# Designing a minibinder against a dienelactone hydrolase domain

This site on a dienelactone hydrolase domain-containing protein mixes greasy side chains with charged and polar groups across strands, helices and loops. The chemical problem is to cover the nonpolar surface while replacing the hydrogen bonds that polar groups lose when water leaves.

Target sequence: MAAVSTLSNGKVGLIGSCSGGRQAFLYACKRDDIDCVVDLWGGRVVQAEDDRPEKQPVQPIDMTSELSCPLLGIFGNDDRAPNVEQVNQHEEELKKHSKDYEFHRYDDAGHGIWYYYTPLYRVEQAIDSWQKTFAFFEKHLSV

Starting 77-residue binder: QVRFFAPGYGVYYYHLEFKDNIKLLFIFSDDDDDEDEDYDEVSDAIDEALLEPEEDDVESPDAPIVDRLERFLRRLR

In silico complex, binder last:
């Protein structure tokens, strides 16, 4: 807390893409020094039992009860990791623990829908999800 | 204002000098599907990024996303 005191009067947002989305969620579960978190198509929040490292006996979704700030999630329904079932499982866990969250899920979109320079880009879904993300940041980072 | 911490991890942050001291940290990884995650190392990198001044820029496929976030954050002041 003393090391974070330079941010005590300010607002801090955390956002990550792909595995960075999973890491952003995990940080928000393990710490209470950020004001909001955005998970962009973060895979492996739900992990198969045989995919769980011995050094990490708790899969990220099981940390959901510790989430310390509002969470925004952006997902494509054609994504393979996370797939729709995994996103459903995470949303149910968030609801179970009465967390402040919002998930936006987009048809005809996979992984990395904001990358306009790649075949992954989805213009309409990207525009909508950016608008949602900006509104989320305005809500939680404005003073 | 980009930092790489260990292979496969990078943390972008914006240190915006407003009256409110708003910071936005962007986390990316170069290798999502093949990583054997060292969770404590990533958490330490995020902690360090929250405390340290901006460092050297590094190319990233997420750089356009970070640029757009920076422009948005300037509107919040």
């Amino acid at each position: 807390m003393a090391a974070v005191s330079t941010l005590s009067n300010g607002k801090v947002g955390l956002i990550g893409s792909c595995s960075g989305g999973r890491q952003a969620f995990l940080y928000a579960c393990k710490r209470d020094d950020i004001d909001c978190v955005v998970d962009l198509w973060g895979g492996r929040v739900v992990q198969a039992e045989d995919d769980r490292p011995e050094k990490q006996p708790v899969q990220p979704i099981d940390m959901t009860s510790e989430l310390s700030c509002p969470l925004l999630g952006i997902f494509g329904n054609d994504d393979r990791a996370p797939n729709v079932e995994q996103v459903n499982q995470h949303e149910e866990e968030l609801k179970k623990h009465s967390k402040d969250y919002e998930f936006h899920r987009y048809d005809d979109a996979g992984h990395g829908i904001w990358y306009y320079y790649t075949p992954l880009y989805r213009v309409e879904q990207a525009i909508d999800s950016w608008q949602k993300t900006f509104a989320f940041f305005e809500k939680h980072l404005s003073v | 204002q980009v930092r790489f911490f260990a292979p496969g991890y990078g943390v972008y942050y914006y240190h915006l000098e407003f009256k409110d001291n708003i910071k936005l940290l962007f986390i990316f990884s170069d290798d999502d599907d093949d990583e054997d995650e060292d969770y404590d190392e990533v958490s330490d990198a995020i902690d360090e990024a929250l405390l340290e001044p901006e460092e050297d820029d590094v190319e990233s496929p997420d750089a356009p996303i970070v640029d757009r976030l920076e422009r948005f954050l300037r509107r919040l002041r």

All structures and binding changes here are computational predictions, not experimental observations. Each mutant is compared with the working design, the best so far. Residues belong to the binder unless marked as the target's.

## The third strand and its flanking residues

Following N21L/D32Q, the binder is predicted to bind less tightly than the start. Position 21 is in the third strand and 32 in the following loop. Neither design docks reliably, so the comparison is uncertain and no contact explains it.

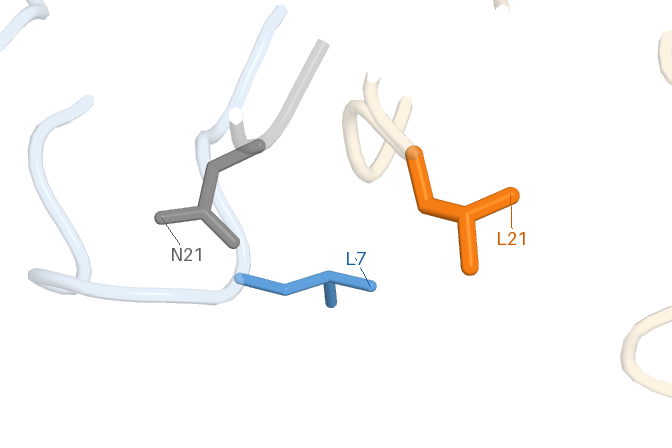
N21L near target L7, with the old binder overlaid on the new pose; in close-ups, old side chains are gray, new ones orange and target residues blue. The close-ups each come from a single predicted structure, whose polar contacts are dashed; the text follows the consensus of the predictions, so the two can differ.

F26L makes predicted binding much stronger. A well-defined complex appears, with this third-strand leucine against target I15. Leucine may fit where the larger, rigid phenylalanine cannot, though there is no reliable earlier pose to compare. This becomes the working design.

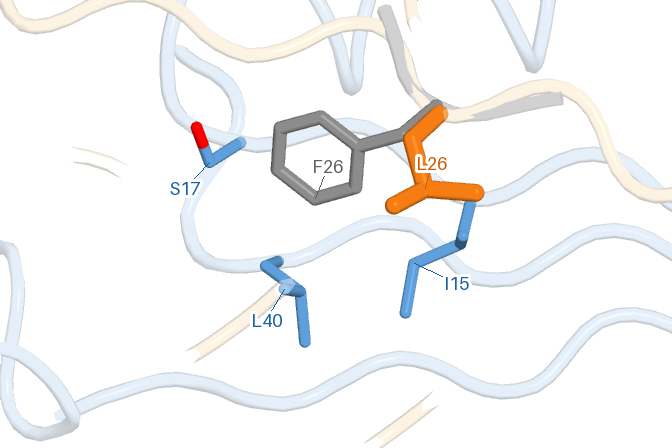
F26L with target I15, S17 and L40.

For K23W/F28N/D31L/E37N, the computed call is strongly unfavorable. The defined pose disappears. Beforehand, strand residue K23 pairs its backbone with target K11 and G13, and F28 lies on target G16 and S17. In the loop, D31 makes a backbone hydrogen bond to target S19, and E37 forms a salt bridge with target R22. Added bulk or lost charge could be responsible, but the edits cannot be separated.

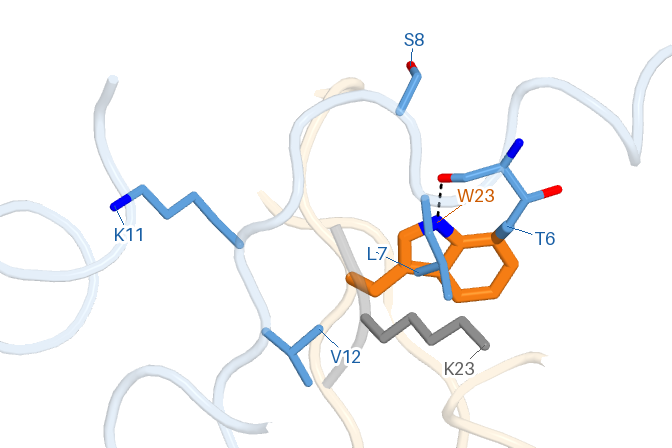
K23W with target T6, L7, S8, K11 and V12.

Our calculations indicate that D20N/D30N/D31S/S43L favors complex formation. On the first helix, S43 only grazes target Y27 and K30, whereas leucine nestles among target L26, Y27, K30 and R31. The three loop edits remove negative charge and leave little direct contact. Extra nonpolar burial is a plausible explanation, though not isolated, and all four edits carry forward.

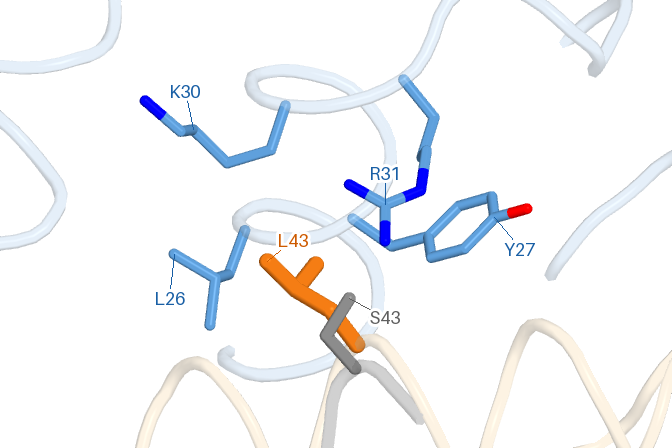
S43L with target L26, Y27, K30 and R31.

Following V11I/D62E, the binder should bind about as tightly as the working design. Loop position 11 only skims target S19 and Q23 with either side chain, and both acids at 62, on the second helix, hydrogen-bond to target Y117. Neither edit is kept.

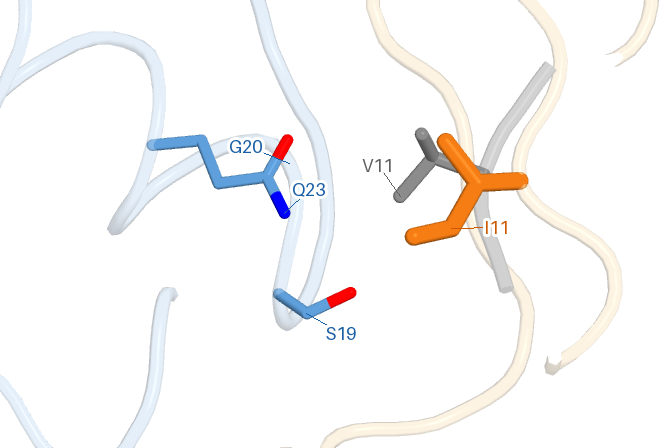
V11I with target S19, G20 and Q23.

## The second helix and the binder's ends

D34Y/F72L leaves predicted binding essentially unchanged. F72, on the second helix, contacts target F134, F137 and E138, while leucine settles against target W130 and F134, still in nonpolar company. Loop position 34 moves its backbone hydrogen bond from target Q56 to R22, and E35 gains a salt bridge with target R44. Gains may offset losses, and the working design stays.

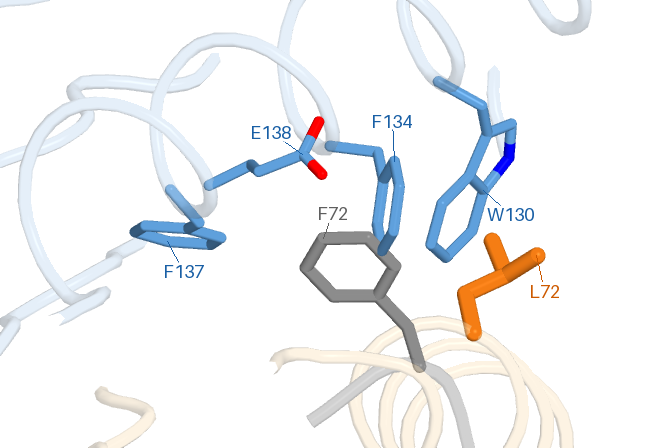
F72L with target W130, F134, F137 and E138.

The computed verdict on L69H/F72Y is strongly unfavorable. L69 rests on target W130 and F137, but histidine finds no lasting partner, and tyrosine at 72 contacts only target W130. The pose shifts and some third-strand contacts go too. Both edits add polar groups to a hydrophobic helix face, where they are probably costly to bury.

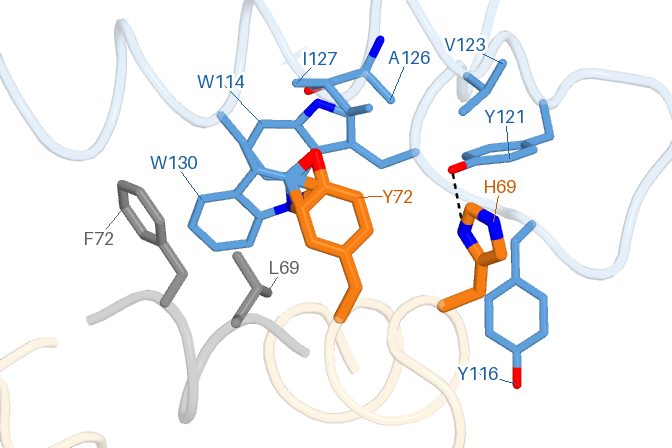
L69H/F72Y with target W114, Y116 and W130 among others, the old binder overlaid on the new pose.

Calculations indicate that N21G is roughly neutral toward complex formation. N21 pairs its backbone with target K11, while glycine just brushes target N9, G10 and K11. This end of the strand seems to contribute little, and the edit is set aside.

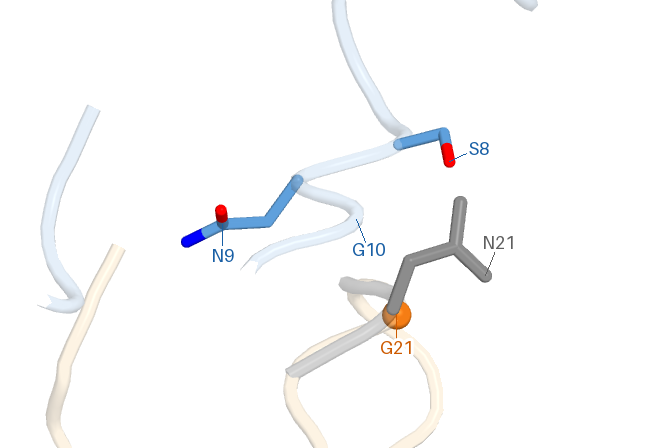
N21G with target S8, N9 and G10.

With R77D, expected binding is about as tight as before. The terminal arginine has only glancing contact with target S142 and V143, and aspartate has none that persists. Reversing so peripheral a charge apparently matters little, and R77 stays.

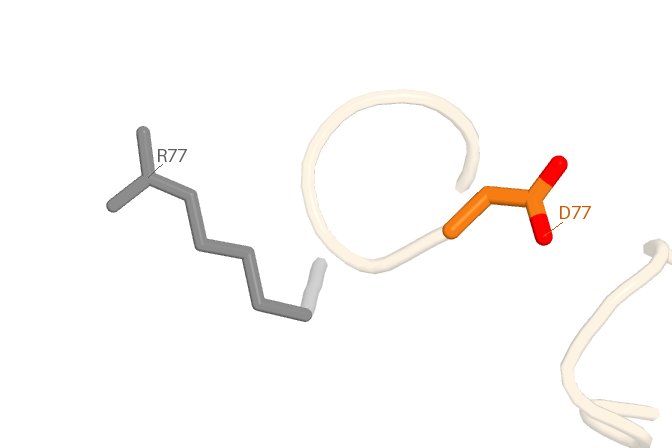
R77D, with the old binder overlaid on the new pose and no target residue near enough to draw.

## Where the strand and helices meet the target

Y13L/S29M/I46W/P64V makes modelled binding much weaker. No reliable pose survives. Y13, in the second strand, is marginal, but S29 at the end of the third hydrogen-bonds to target S17, S19 and Y115. On the helices, I46 sits against target Q23 and Y27, and P64 against target Y116. Methionine lacks serine's hydroxyl and tryptophan needs far more room than isoleucine, so either could contribute.

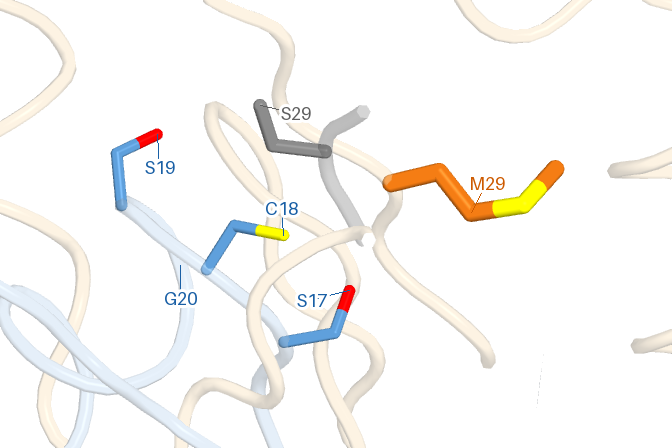
S29M with target S17, C18, S19 and G20, the mutant overlaid on the earlier pose.

For I46L/R68E, the predicted effect is unfavorable. Leucine keeps isoleucine's contacts with target Q23 and Y27. On the second helix, R68 lies along target W130 and F134, as arginine's long chain and flat cation often do with aromatic rings, while glutamate makes no stable contact. L69 and F72 also lose target F137. The loss at 68 looks likelier to matter, but I46L is not cleared.

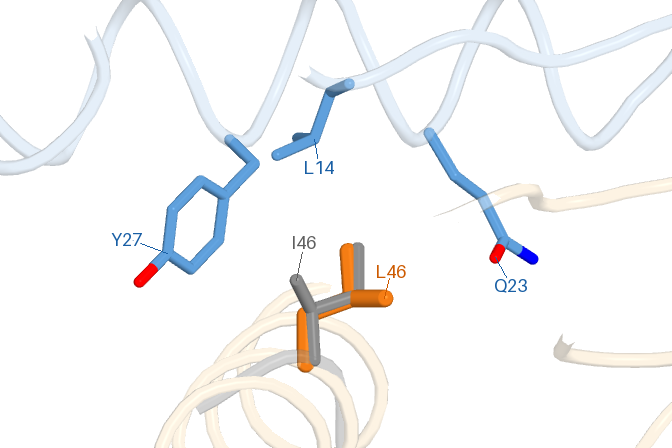
I46L with target L14, Q23 and Y27.

By calculation, F28M is about neutral toward complex formation. Phenylalanine covers target I15, G16 and S17, and methionine retains only the last. Meanwhile, S31 and D32 gain hydrogen bonds to target S19, perhaps compensating. The ring seems dispensable, though the working design keeps it.

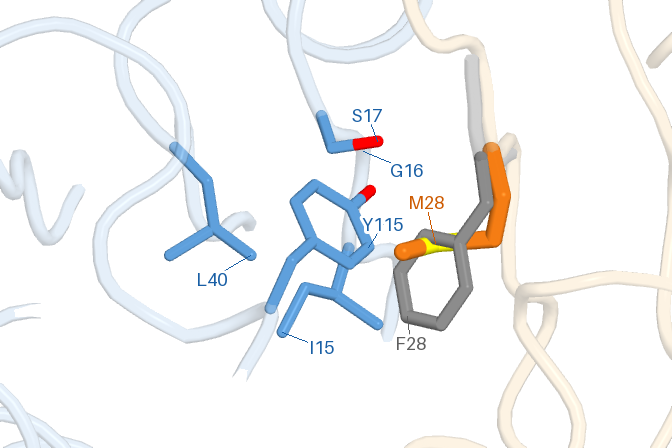
F28M with target I15, G16, S17, L40 and Y115.

Following D62L/R68D, the binder is expected to bind about as tightly as the working design. Position 62 trades its hydrogen bond to target Y117 for nonpolar contact with target Y115. Aspartate at 68 still touches target W130 and hydrogen-bonds to target Y116, unlike the earlier glutamate. Arginine is therefore not essential, at least alongside L62. Neither edit is adopted.

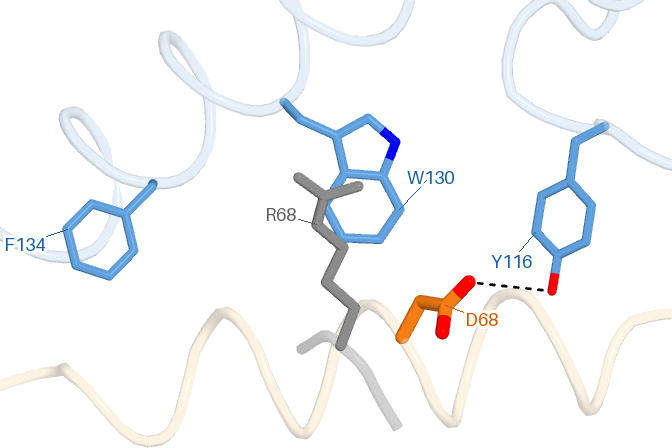
R68D with target Y116, W130 and F134.

I65P makes predicted binding weaker. Isoleucine fits against target W114 and W130, while proline holds neither, and F72 slips off target F137 and E138. Proline has less reach and no backbone NH, so it probably both removes a hydrophobic contact and disturbs the second helix.

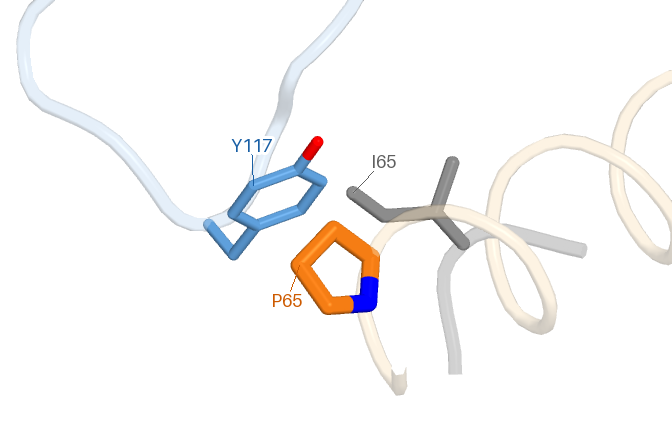
I65P near target Y117, with the old binder overlaid on the new pose.

The computed call on L24E/L76F is strongly unfavorable. Strand residue L24 is tucked among target G13, L14, I15 and F137. With glutamate the pose shifts, leaving it against target V12 and backbone-paired with target K11 and G13. Near the tail, phenylalanine loses L76's contact with target E138. A charge in the nonpolar pocket is the likelier cause, though it is not tested alone.

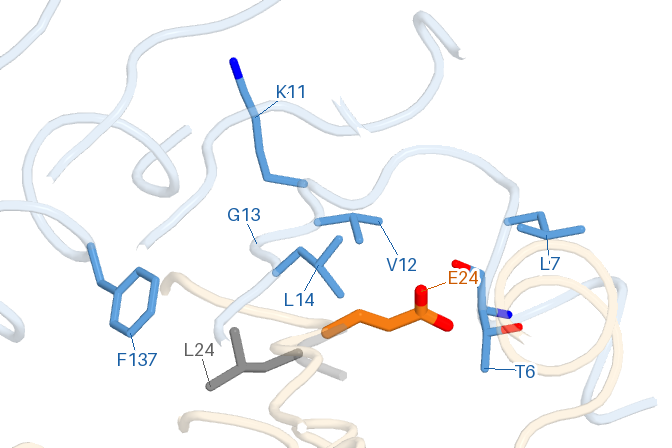
L24E with target K11, V12, G13, L14 and F137 among others.

## The acidic loop and the edges of the interface

Our calculations indicate that N30E/D62E favors complex formation. N30 has no lasting partner, but the longer glutamate lies against target Y115 and Y117 and hydrogen-bonds to the latter, which position 62 now only grazes. Nearby, F28 moves onto target Y115 and S31 pairs its backbone with target S19. D62E was neutral alongside V11I, which points to N30E without isolating it. Both edits join the working design.

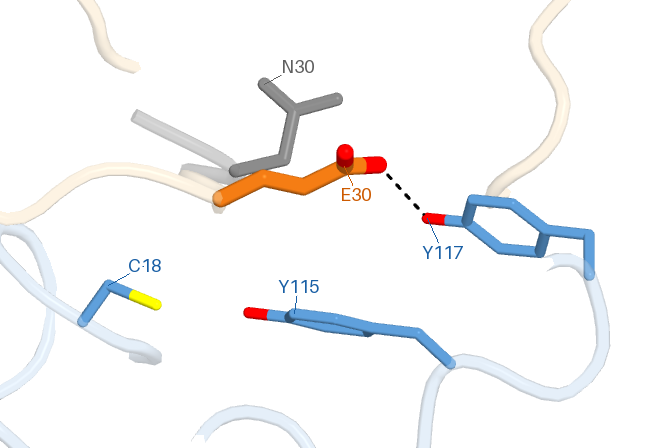
N30E with target C18, Y115 and Y117.

Following I22V/L25F/E30V/R68Q, the binder is predicted to bind far less tightly. On the strand, V22 still meets target L141, and F25 keeps the backbone pairing and the contact with target L14. Valine at 30, however, loses both target tyrosines, and glutamine at 68 keeps target W130 but loses target F134. Those losses may explain the drop, though strain from the strand edits cannot be excluded.

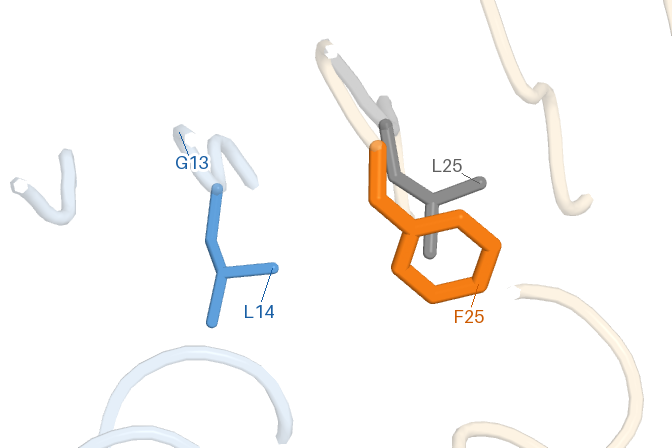
L25F with target G13 and L14.

L43E makes modelled binding weaker. Glutamate stays against target Y27 and forms a salt bridge with target K30, but gives up leucine's contacts with target L26 and R31. The ion pair apparently does not repay the lost nonpolar burial, which fits the earlier gain that included S43L.

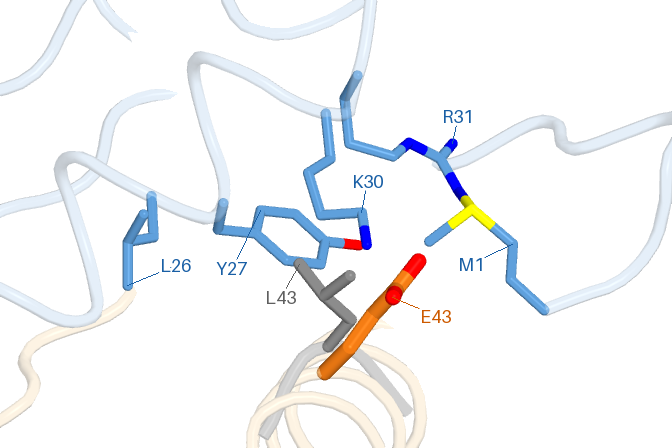
L43E with target L26, Y27, K30 and R31 among others.

For G8S/I22T, the predicted call is unfavorable. Loop position 8 has no persistent target contact in either form. I22 leans on target L141, whereas the smaller, polar threonine only skims it and target G10, K11 and V143. Lost hydrophobic contact is a reasonable guess, though replacing glycine could also affect the binder's own loop.

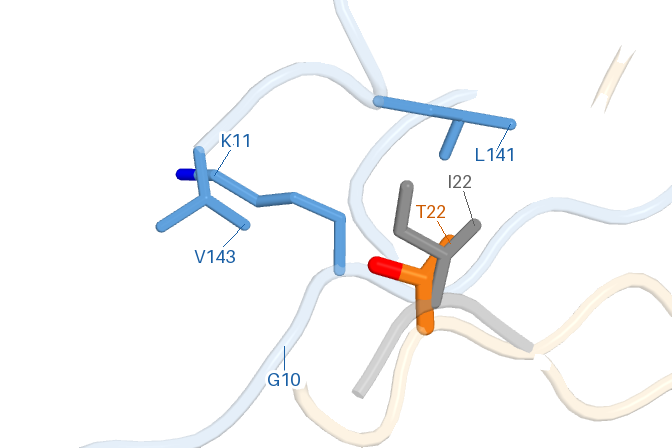
I22T with target G10, K11, L141 and V143.

## What this target wants

The best design overall is the N30E/D62E mutant, which differs from the start by D20N/F26L/D30E/D31S/S43L/D62E. It has a confidently modelled interface and far better predicted binding than the start.

Final sequence: QVRFFAPGYGVYYYHLEFKNNIKLLLIFSESDDDEDEDYDEVLDAIDEALLEPEEDDVESPEAPIVDRLERFLRRLR

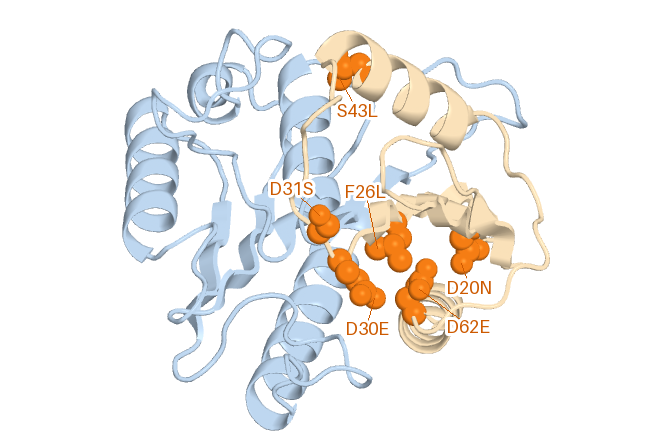
The final complex, with the target pale blue, the binder pale orange and side chains that differ from the start as orange spheres.

The predictions favor a central strand whose K23, L25 and I27 pair backbones with the target's K11 to S17 stretch. It does best with aliphatic side chains at 22, 24 and especially 26, where leucine is preferred to phenylalanine.

They also favor hydrophobic faces on both helices. L43 and I46 cover the area around target Y27, while I65, L69 and F72 meet the aromatic patch of target W114, W130, F134 and F137. Arginine suits 68, although aspartate is tolerated alongside L62.

Between strand and helix, the favored chemistry is polar: serine at 29 near target S19, glutamate at 30 reaching target Y117, and E37 pairing with target R22. Positions 11, 21, 28 and 77 accept some change with little predicted effect.

The predictions argue against proline at 65 and glutamate at 43, even with a salt bridge on offer. Less certainly, since these edits come in combinations, they disfavor polar or charged replacements at 22, 24, 69 and 72, and bulky ones at 23, 29 and 46.